# Designing a minibinder for ribonuclease VapC

The target is a bacterial ribonuclease, VapC: MNDRVLLDTNILVYLYDIAEKSKRERALTVVDDLIRTTRAVISPQVMGEFFQAVTRSRRPLLTHEEALARIRQYLIACEVVPITELIVLEATRGVESYRFSYWDAQIWATARLNQITTVYSEDFNSGATIEGIHFVNPLNDGGRLSFR

The starting design is a 71-residue minibinder: DKEELKKLRKKLEEFMERVADERDREFSPTERKKKKKDDKDDKPVSPRYETLKRIIRTLLILQLKLEDEFD

The two are predicted to dock like this:
Amino acid sequence: MNDRVLLDTNILVYLYDIAEKSKRERALTVVDDLIRTTRAVISPQVMGEFFQAVTRSRRPLLTHEEALARIRQYLIACEVVPITELIVLEATRGVESYRFSYWDAQIWATARLNQITTVYSEDFNSGATIEGIHFVNPLNDGGRLSFR
Amino acid sequence: DKEELKKLRKKLEEFMERVADERDREFSPTERKKKKKDDKDDKPVSPRYETLKRIIRTLLILQLKLEDEFD
Repeated sequence: MNDRVLLDTNILVYLYDIAEKSKRERALTVVDDLIRTTRAVISPQVMGEFFQAVTRSRRPLLTHEEALARIRQYLIACEVVPITELIVLEATRGVESYRFSYWDAQIWATARLNQITTVYSEDFNSGATIEGIHFVNPLNDGGRLSFR
Repeated sequence: DKEELKKLRKKLEEFMERVADERDREFSPTERKKKKKDDKDDKPVSPRYETLKRIIRTLLILQLKLEDEFD
């Protein structure tokens, strides 16, 4: 059984951010590795946030049609775990216990209740472990992941 | 060679759309599957669909690399 990784939204958004070339290249390396090794996991929360992030504002990264096409591809390429009512309850406990924003708490809760011990995200402190969930920011130093 | 990369990108997009259409049929609009004949959970995932998933994993990464070269 491979060690699955739950991908936070910002990792996927960087794949399309042409203004952040270095982070885009690192995100591509990371996502390539996870998808090829069948370790990439996403959730409906992440897909919804992705759609909003890449289409919203005066300078969208993708059109609505392009974003939908990419979401359909990620839903095929990755393992998809659902958002359940138990995840919502666990997320509220995370807000109370660890001062997460609700949506960050929902990422954490999704990982916990699906036994995924690693979350890749830019927004959490790299190296933090909260109730067995290890948060990693792969975009600052992905040397291990860009191994030849 | 830009022209060959544009042709490859277009073919990849067309192929990936066909696979996405197949996933939508497998994932199921629940409205159409309420025929009661398929309410049992004994359907294995189609071997053809599992093969298409492996192909899509490779092609998604290739598509992203091609988009990087274009922009």

All structures and outcomes here are computed predictions, and none comes from a measurement.

## The binder's first and third helices

L60Y puts an aromatic ring on binder helix 3. The starting design, our current lead, has no reliable docked position, so Leu60 has no known partner. How should this mutant rank against it in predicted binding? Below it. The mutant also fails to dock convincingly, leaving no contacts to explain the drop.

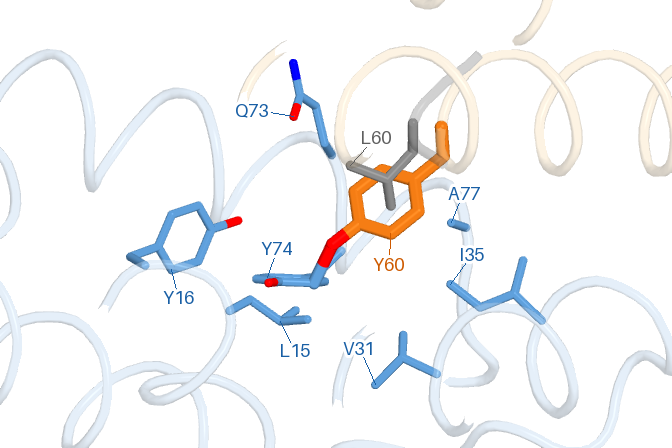
L60Y near target Ile35, Gln73 and Tyr74, with the old side chain in gray, the new one in orange and target residues in blue. The close-ups each come from a single predicted structure, whose polar contacts are dashed; a bond that most other predictions lack is treated as absent in the text.

M16L/D24Y/R57H alters binder Met16 and Asp24 in helix 1 and Arg57 in helix 3, none with established contacts. What is the expected effect on affinity? A decrease. Placement stays uncertain, and the three changes cannot be judged separately.

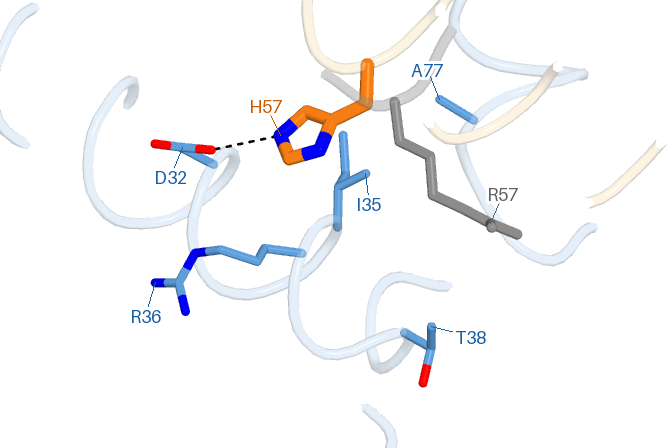
R57H near target Asp32, Ile35 and Ala77.

L60E gives the still unplaced binder Leu60 a negative charge. How does that alter predicted recognition of the target? It worsens, again without a trustworthy pose. Since tyrosine also loses here, the position may prefer a moderately sized, nonpolar side chain.

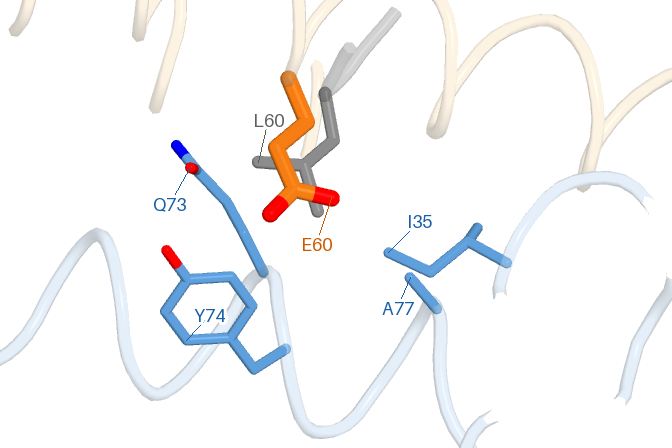
L60E near target Ile35, Gln73 and Tyr74.

R57F trades binder Arg57, which has no assigned partner, for a hydrophobic ring. Where should it rank in predicted binding? Below the current lead. No dependable interface appears, so the cause is unclear.

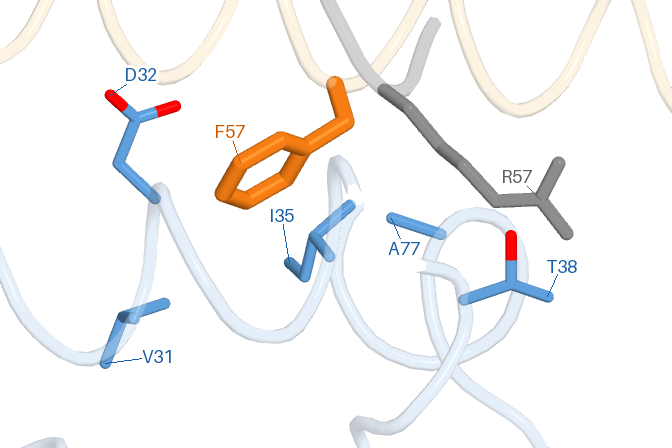
R57F near target Val31, Ile35 and Ala77.

E17G/K53T/Q63E changes binder Glu17 in helix 1 and Lys53 and Gln63 in helix 3, all without defined contacts. What should happen to affinity? It is predicted to fall, and the docking remains unresolved. Glycine can destabilize a helix, but any of the three could be responsible.

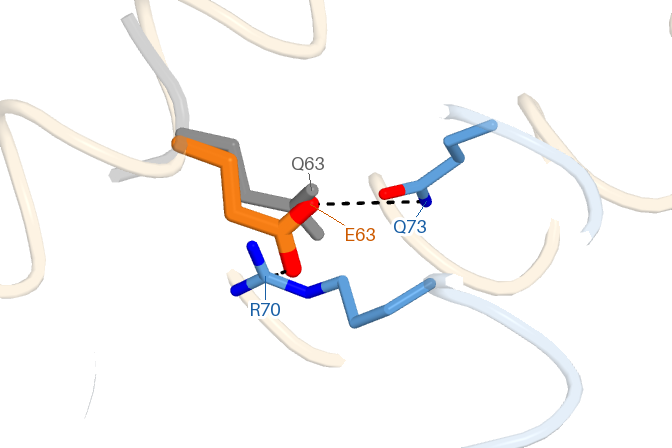
Q63E near target Arg70 and Gln73.

E67D shortens binder Glu67, another helix 3 residue with no known partner, while keeping its charge. How does modelled recognition respond? It is essentially unchanged. The binder still has no settled position, and the starting design remains the current lead.

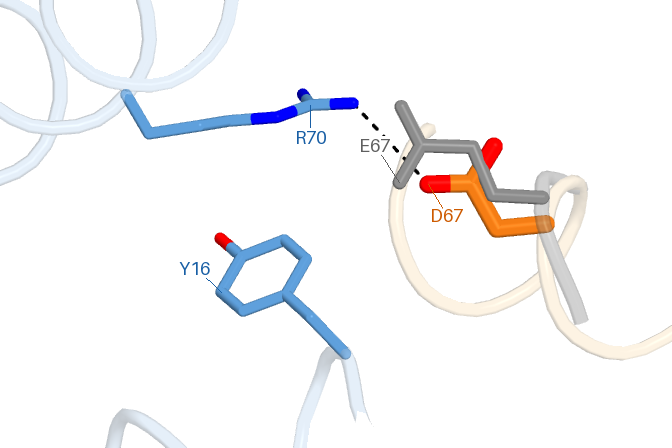
E67D near target Tyr16 and Arg70.

I56V trims one carbon from binder Ile56, likewise in helix 3 and without established contacts. How should it rank in predicted binding? Far above the current lead, which it replaces. The binder now docks convincingly, with Val56 against target Ile76. Valine keeps the hydrophobic character, and its smaller size may let the two surfaces close together.

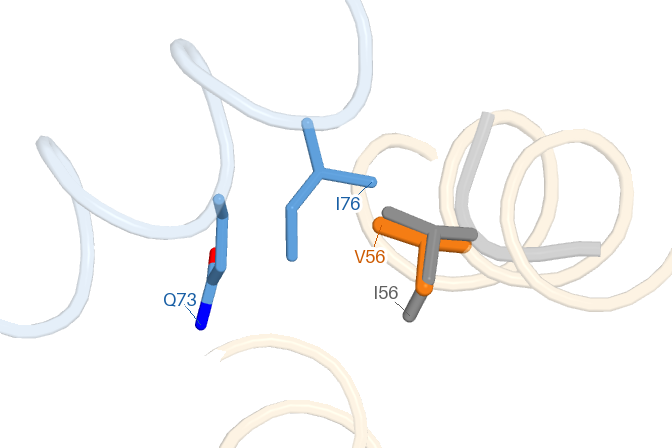
I56V near target Gln73 and Ile76.

## The far end of helix 3

E67Q removes the charge from binder Glu67, which in the current lead forms a salt bridge with target Arg70. What is the expected effect on affinity? None to speak of, so glutamate stays. Gln67 hydrogen-bonds to the backbone of target Leu15, while binder Ile61 loses touch with target Leu28. The new bond may compensate for the missing bridge.

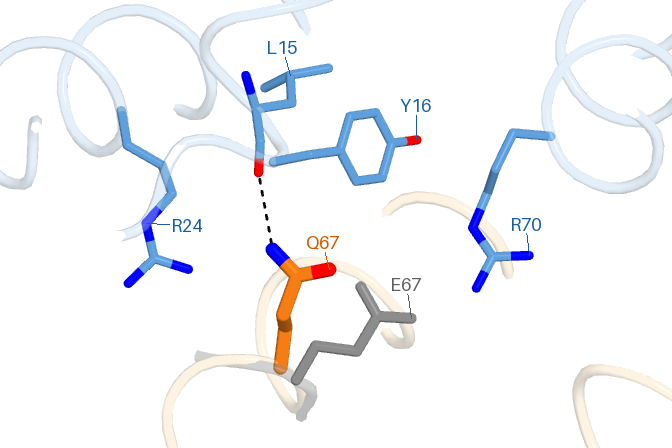
E67Q near target Leu15, Tyr16 and Arg70.

D68I puts a hydrophobic side chain in place of binder Asp68, which rests against target Arg24 and forms a salt bridge with it. How does predicted recognition change? It improves, and this mutant becomes the current lead. Ile68 lies against both Arg24 and target Leu28, which binder Lys65 now reaches too. Binder Gln63 shifts its hydrogen bond from target Arg70 to Gln73, and binder Arg57 leaves target Thr38. Covering a leucine and the carbon stem of an arginine is probably worth more than an exposed ion pair.

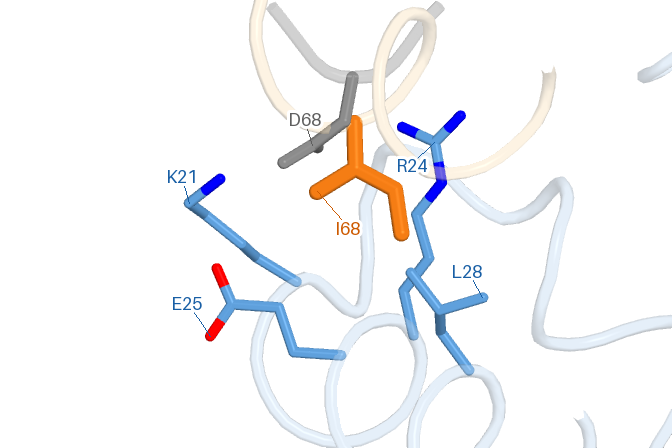
D68I near target Arg24, Glu25 and Leu28.

## Helix 1 and the middle of helix 3

V19T/D21N/L64F changes three interface residues: binder Val19 touches target Ile76, Asp21 pairs with target Arg72, and Leu64 sits among target Leu15, Tyr16 and Leu28. Where should it rank in predicted binding? Far below the current lead. The binder no longer docks reliably. Phenylalanine may crowd its site, threonine brings a hydroxyl to a nonpolar contact, and asparagine removes a charge, but their effects cannot be separated.

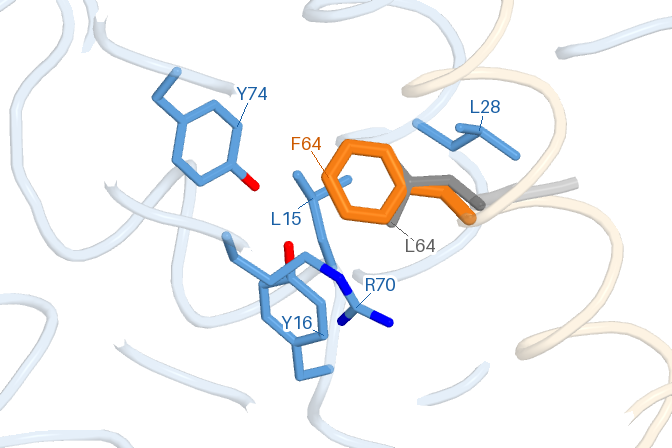
L64F near target Leu15, Tyr16 and Leu28.

E17Q neutralizes binder Glu17, another salt-bridge partner of target Arg72. What should happen to affinity? Little change is predicted, and the current lead stands. Gln17 has no lasting contact, and helix 1 rearranges its hold. Binder Ala20 and Asp21 release Arg72, and binder Arg23 loses its hydrogen bond to the backbone of target Leu75. Instead, binder Met16 meets Arg72 and Leu12 meets target Gln73, while binder Arg9 nears the like-charged target Arg70. The two arrangements seem about equally good.

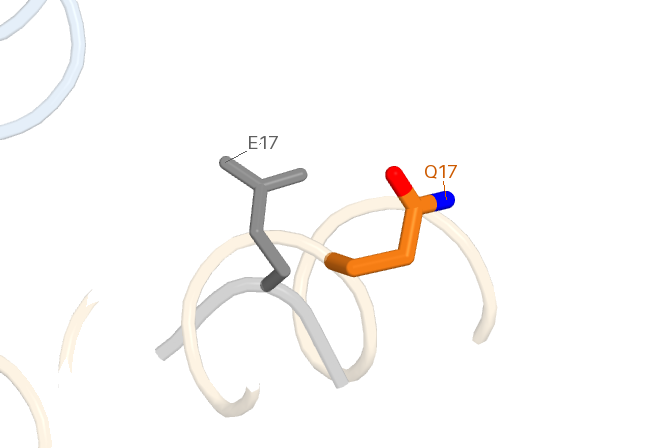
E17Q, with the old binder laid onto the new pose and no target residue close enough to draw.

A20S/D21E/R57E alters binder Ala20 and Asp21, which touch and pair with target Arg72 respectively, and Arg57, which lies against target Ile35 and Ala77. How does modelled recognition respond? It improves, and all three changes enter the current lead. Ser20 and Glu21 make no persistent contact, while Glu57 keeps both of arginine's partners. Helix 1 shifts much as it does with E17Q, bringing Leu12 and Met16 onto the target and releasing Glu17 and Arg23. That shift brought no gain before, so the contacts do not explain this one, and no single change earns the credit.

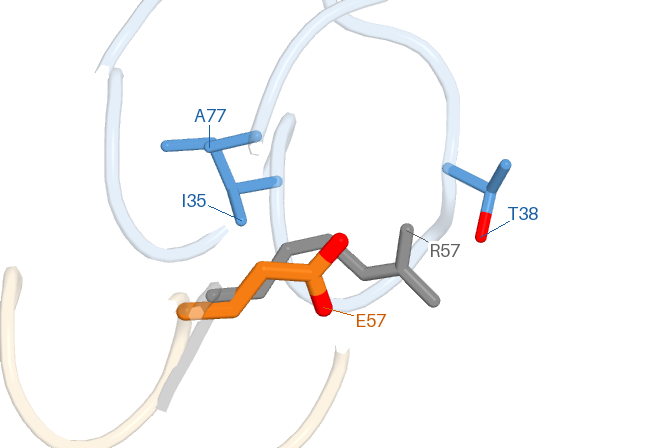
R57E near target Ile35, Thr38 and Ala77.

L64I moves the branch in binder Leu64, which nestles against target Leu15, Tyr16 and Leu28. How should it rank in predicted binding? Level with the current lead, so leucine stays. Ile64 keeps both leucines but loses Tyr16, and binder Asp71 no longer rests on target Arg24. The site appears to tolerate either aliphatic shape.

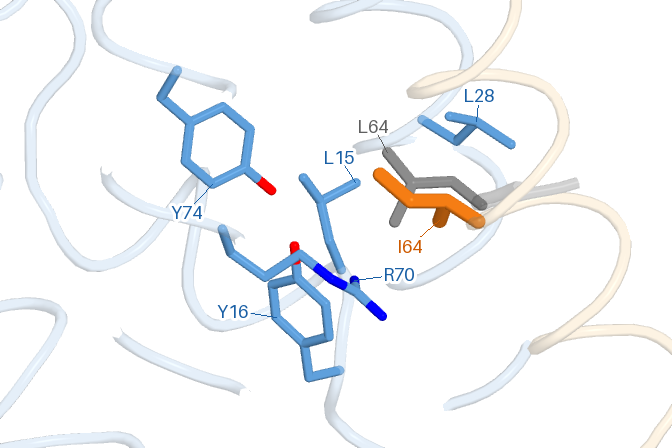
L64I near target Leu15, Tyr16 and Leu28.

E57Q takes the charge off binder Glu57, beside target Ile35 and Ala77. What is the expected effect on affinity? Hardly any, and the change is not kept. Gln57 holds the same contacts and adds a hydrogen bond to the Ala77 backbone. A negative charge seems unnecessary here, where arginine, glutamate and glutamine can all lay their carbon stems on the target.

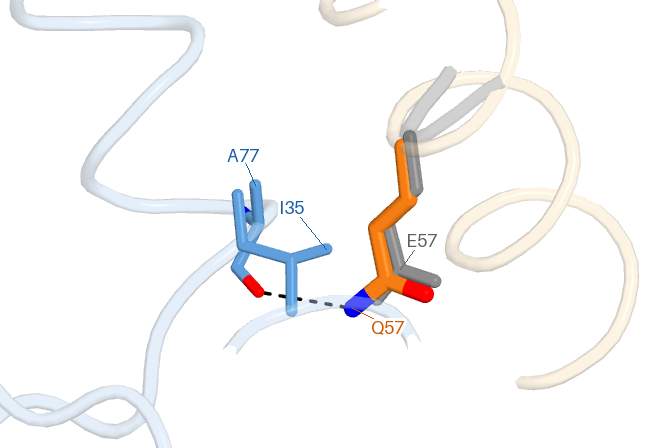
E57Q near target Ile35 and Ala77.

## The loop and the flanks of the interface

K40G removes the side chain of binder Lys40, a loop residue with no stable target contact. How does predicted recognition change? It stays about the same, and lysine remains. Gly40 also stays clear of the target, which probably explains the indifference.

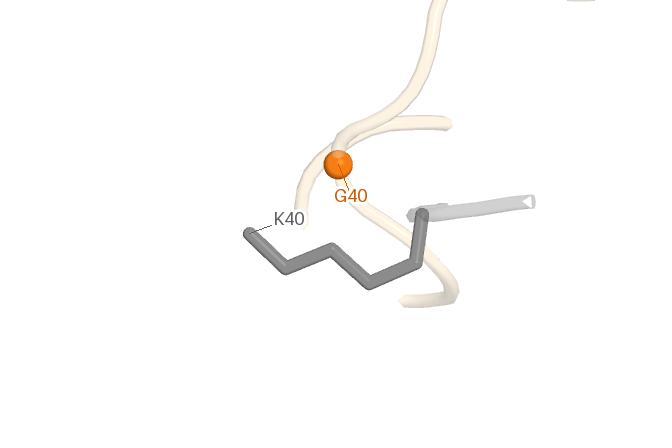
K40G, with no target residue close enough to draw.

F70I replaces the ring of binder Phe70, at the end of helix 3, which has no lasting contact with the target. Where should it rank in predicted binding? Far below the current lead. Ile70 makes no steady contact either, yet binder Leu12 and Met16 lose target Gln73 and Arg72. Binder Arg9 moves away from target Arg70, and binder Asp24 forms a salt bridge with Arg72. The ring may brace the binder's own helices, holding helix 1 in position.

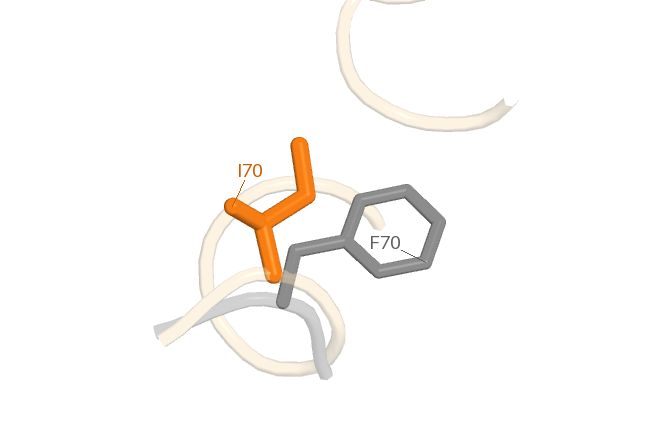
F70I, with no target residue close enough to draw.

E57Q/Q63I/F70I alters binder Glu57, on target Ile35 and Ala77, the non-contacting Phe70, and Gln63, which now hydrogen-bonds to both target Arg70 and Gln73. What should happen to affinity? It is predicted to fall. Gln57 trades Ala77 for a hydrogen bond to target Thr38, Ile63 merely rests on Gln73, and Ile70 stays off the target. Binder Leu12, Met16 and Val19 each lose a contact, while binder Glu13 engages Arg70 and Gln73, and Ser20 touches target Ile76. F70I is a likely contributor, although it does more harm alone, so the other changes may partly offset it.

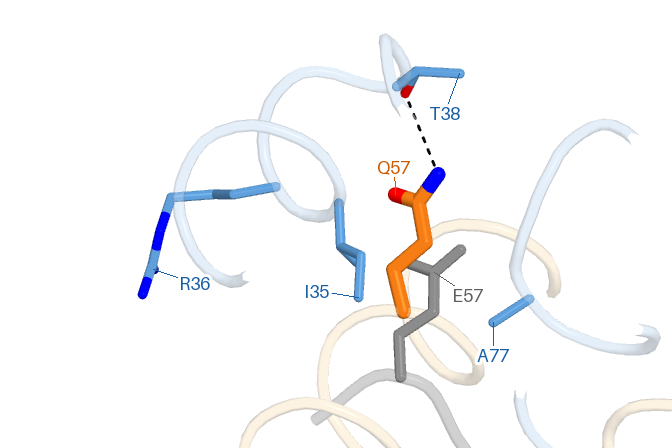
E57Q near target Ile35, Thr38 and Ala77.

L12T/K53I/I68Q changes binder Leu12, on target Gln73, Lys53, on target Ile76, and Ile68, on target Arg24, Glu25 and Leu28. How does modelled recognition respond? It worsens greatly. All three new residues keep those partners and Gln68 adds a hydrogen bond to the Arg24 backbone, but binder Ile61 loses Leu28. Poorer hydrophobic cover at positions 12 and 68 is a plausible cause, though no change is isolated.

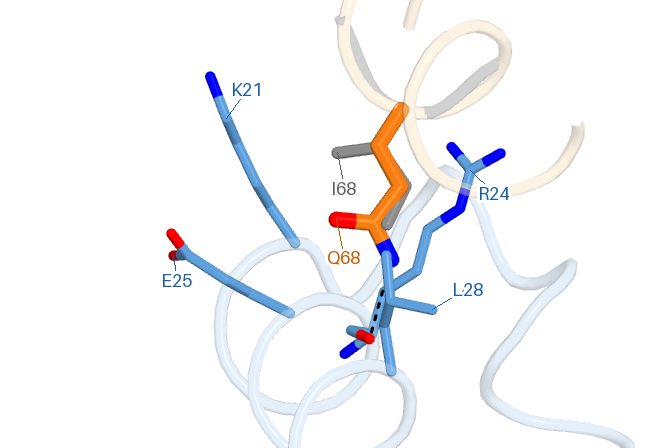
I68Q near target Arg24, Glu25 and Leu28.

## The whole interface

The best design carries A20S/D21E/I56V/R57E/D68I, docks with confidence and is predicted to bind far better than the start: DKEELKKLRKKLEEFMERVSEERDREFSPTERKKKKKDDKDDKPVSPRYETLKRIVETLLILQLKLEIEFD

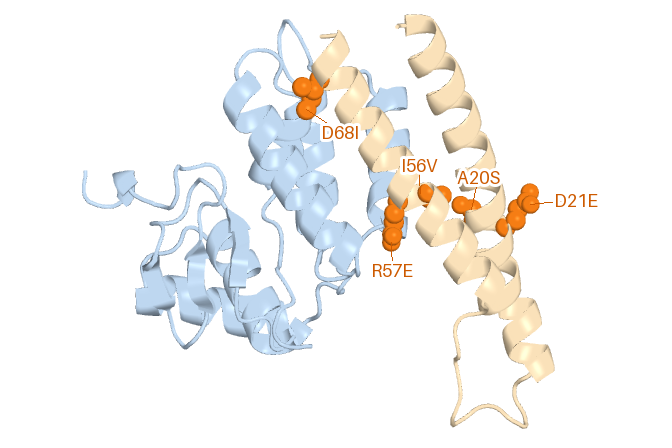
The final complex, with the target in pale blue, the binder in pale orange and the side chains that differ from the start as orange spheres.

The predictions favor a binder that covers two largely helical patches of VapC with aliphatic side chains. At the first, target Ile76 meets binder Met16, Val19, Lys53 and Val56, with valine strongly preferred over isoleucine at 56. Nearby, binder Leu60 rests on target Gln73 and Tyr74. At the second, target Leu28 meets binder Ile61, Leu64, Lys65 and Ile68. Position 64 accepts leucine or isoleucine, and position 68 does better with isoleucine than with a salt-bridging aspartate.

The polar contacts look more forgiving. Binder Gln63 and Glu67 engage target Arg70, and binder Asp71 pairs with target Arg24, but glutamine serves about as well as glutamate at 67, as it does at 57.

The predictions also favor keeping binder Phe70, even though it makes no steady contact with the target. They argue against tyrosine or glutamate at 60 and phenylalanine at 57, though these were tried only before the binder docked reliably. More tentatively, since the evidence comes from combined changes, they discourage a bulky ring at 64 and polar replacements at 12, 19 and 68.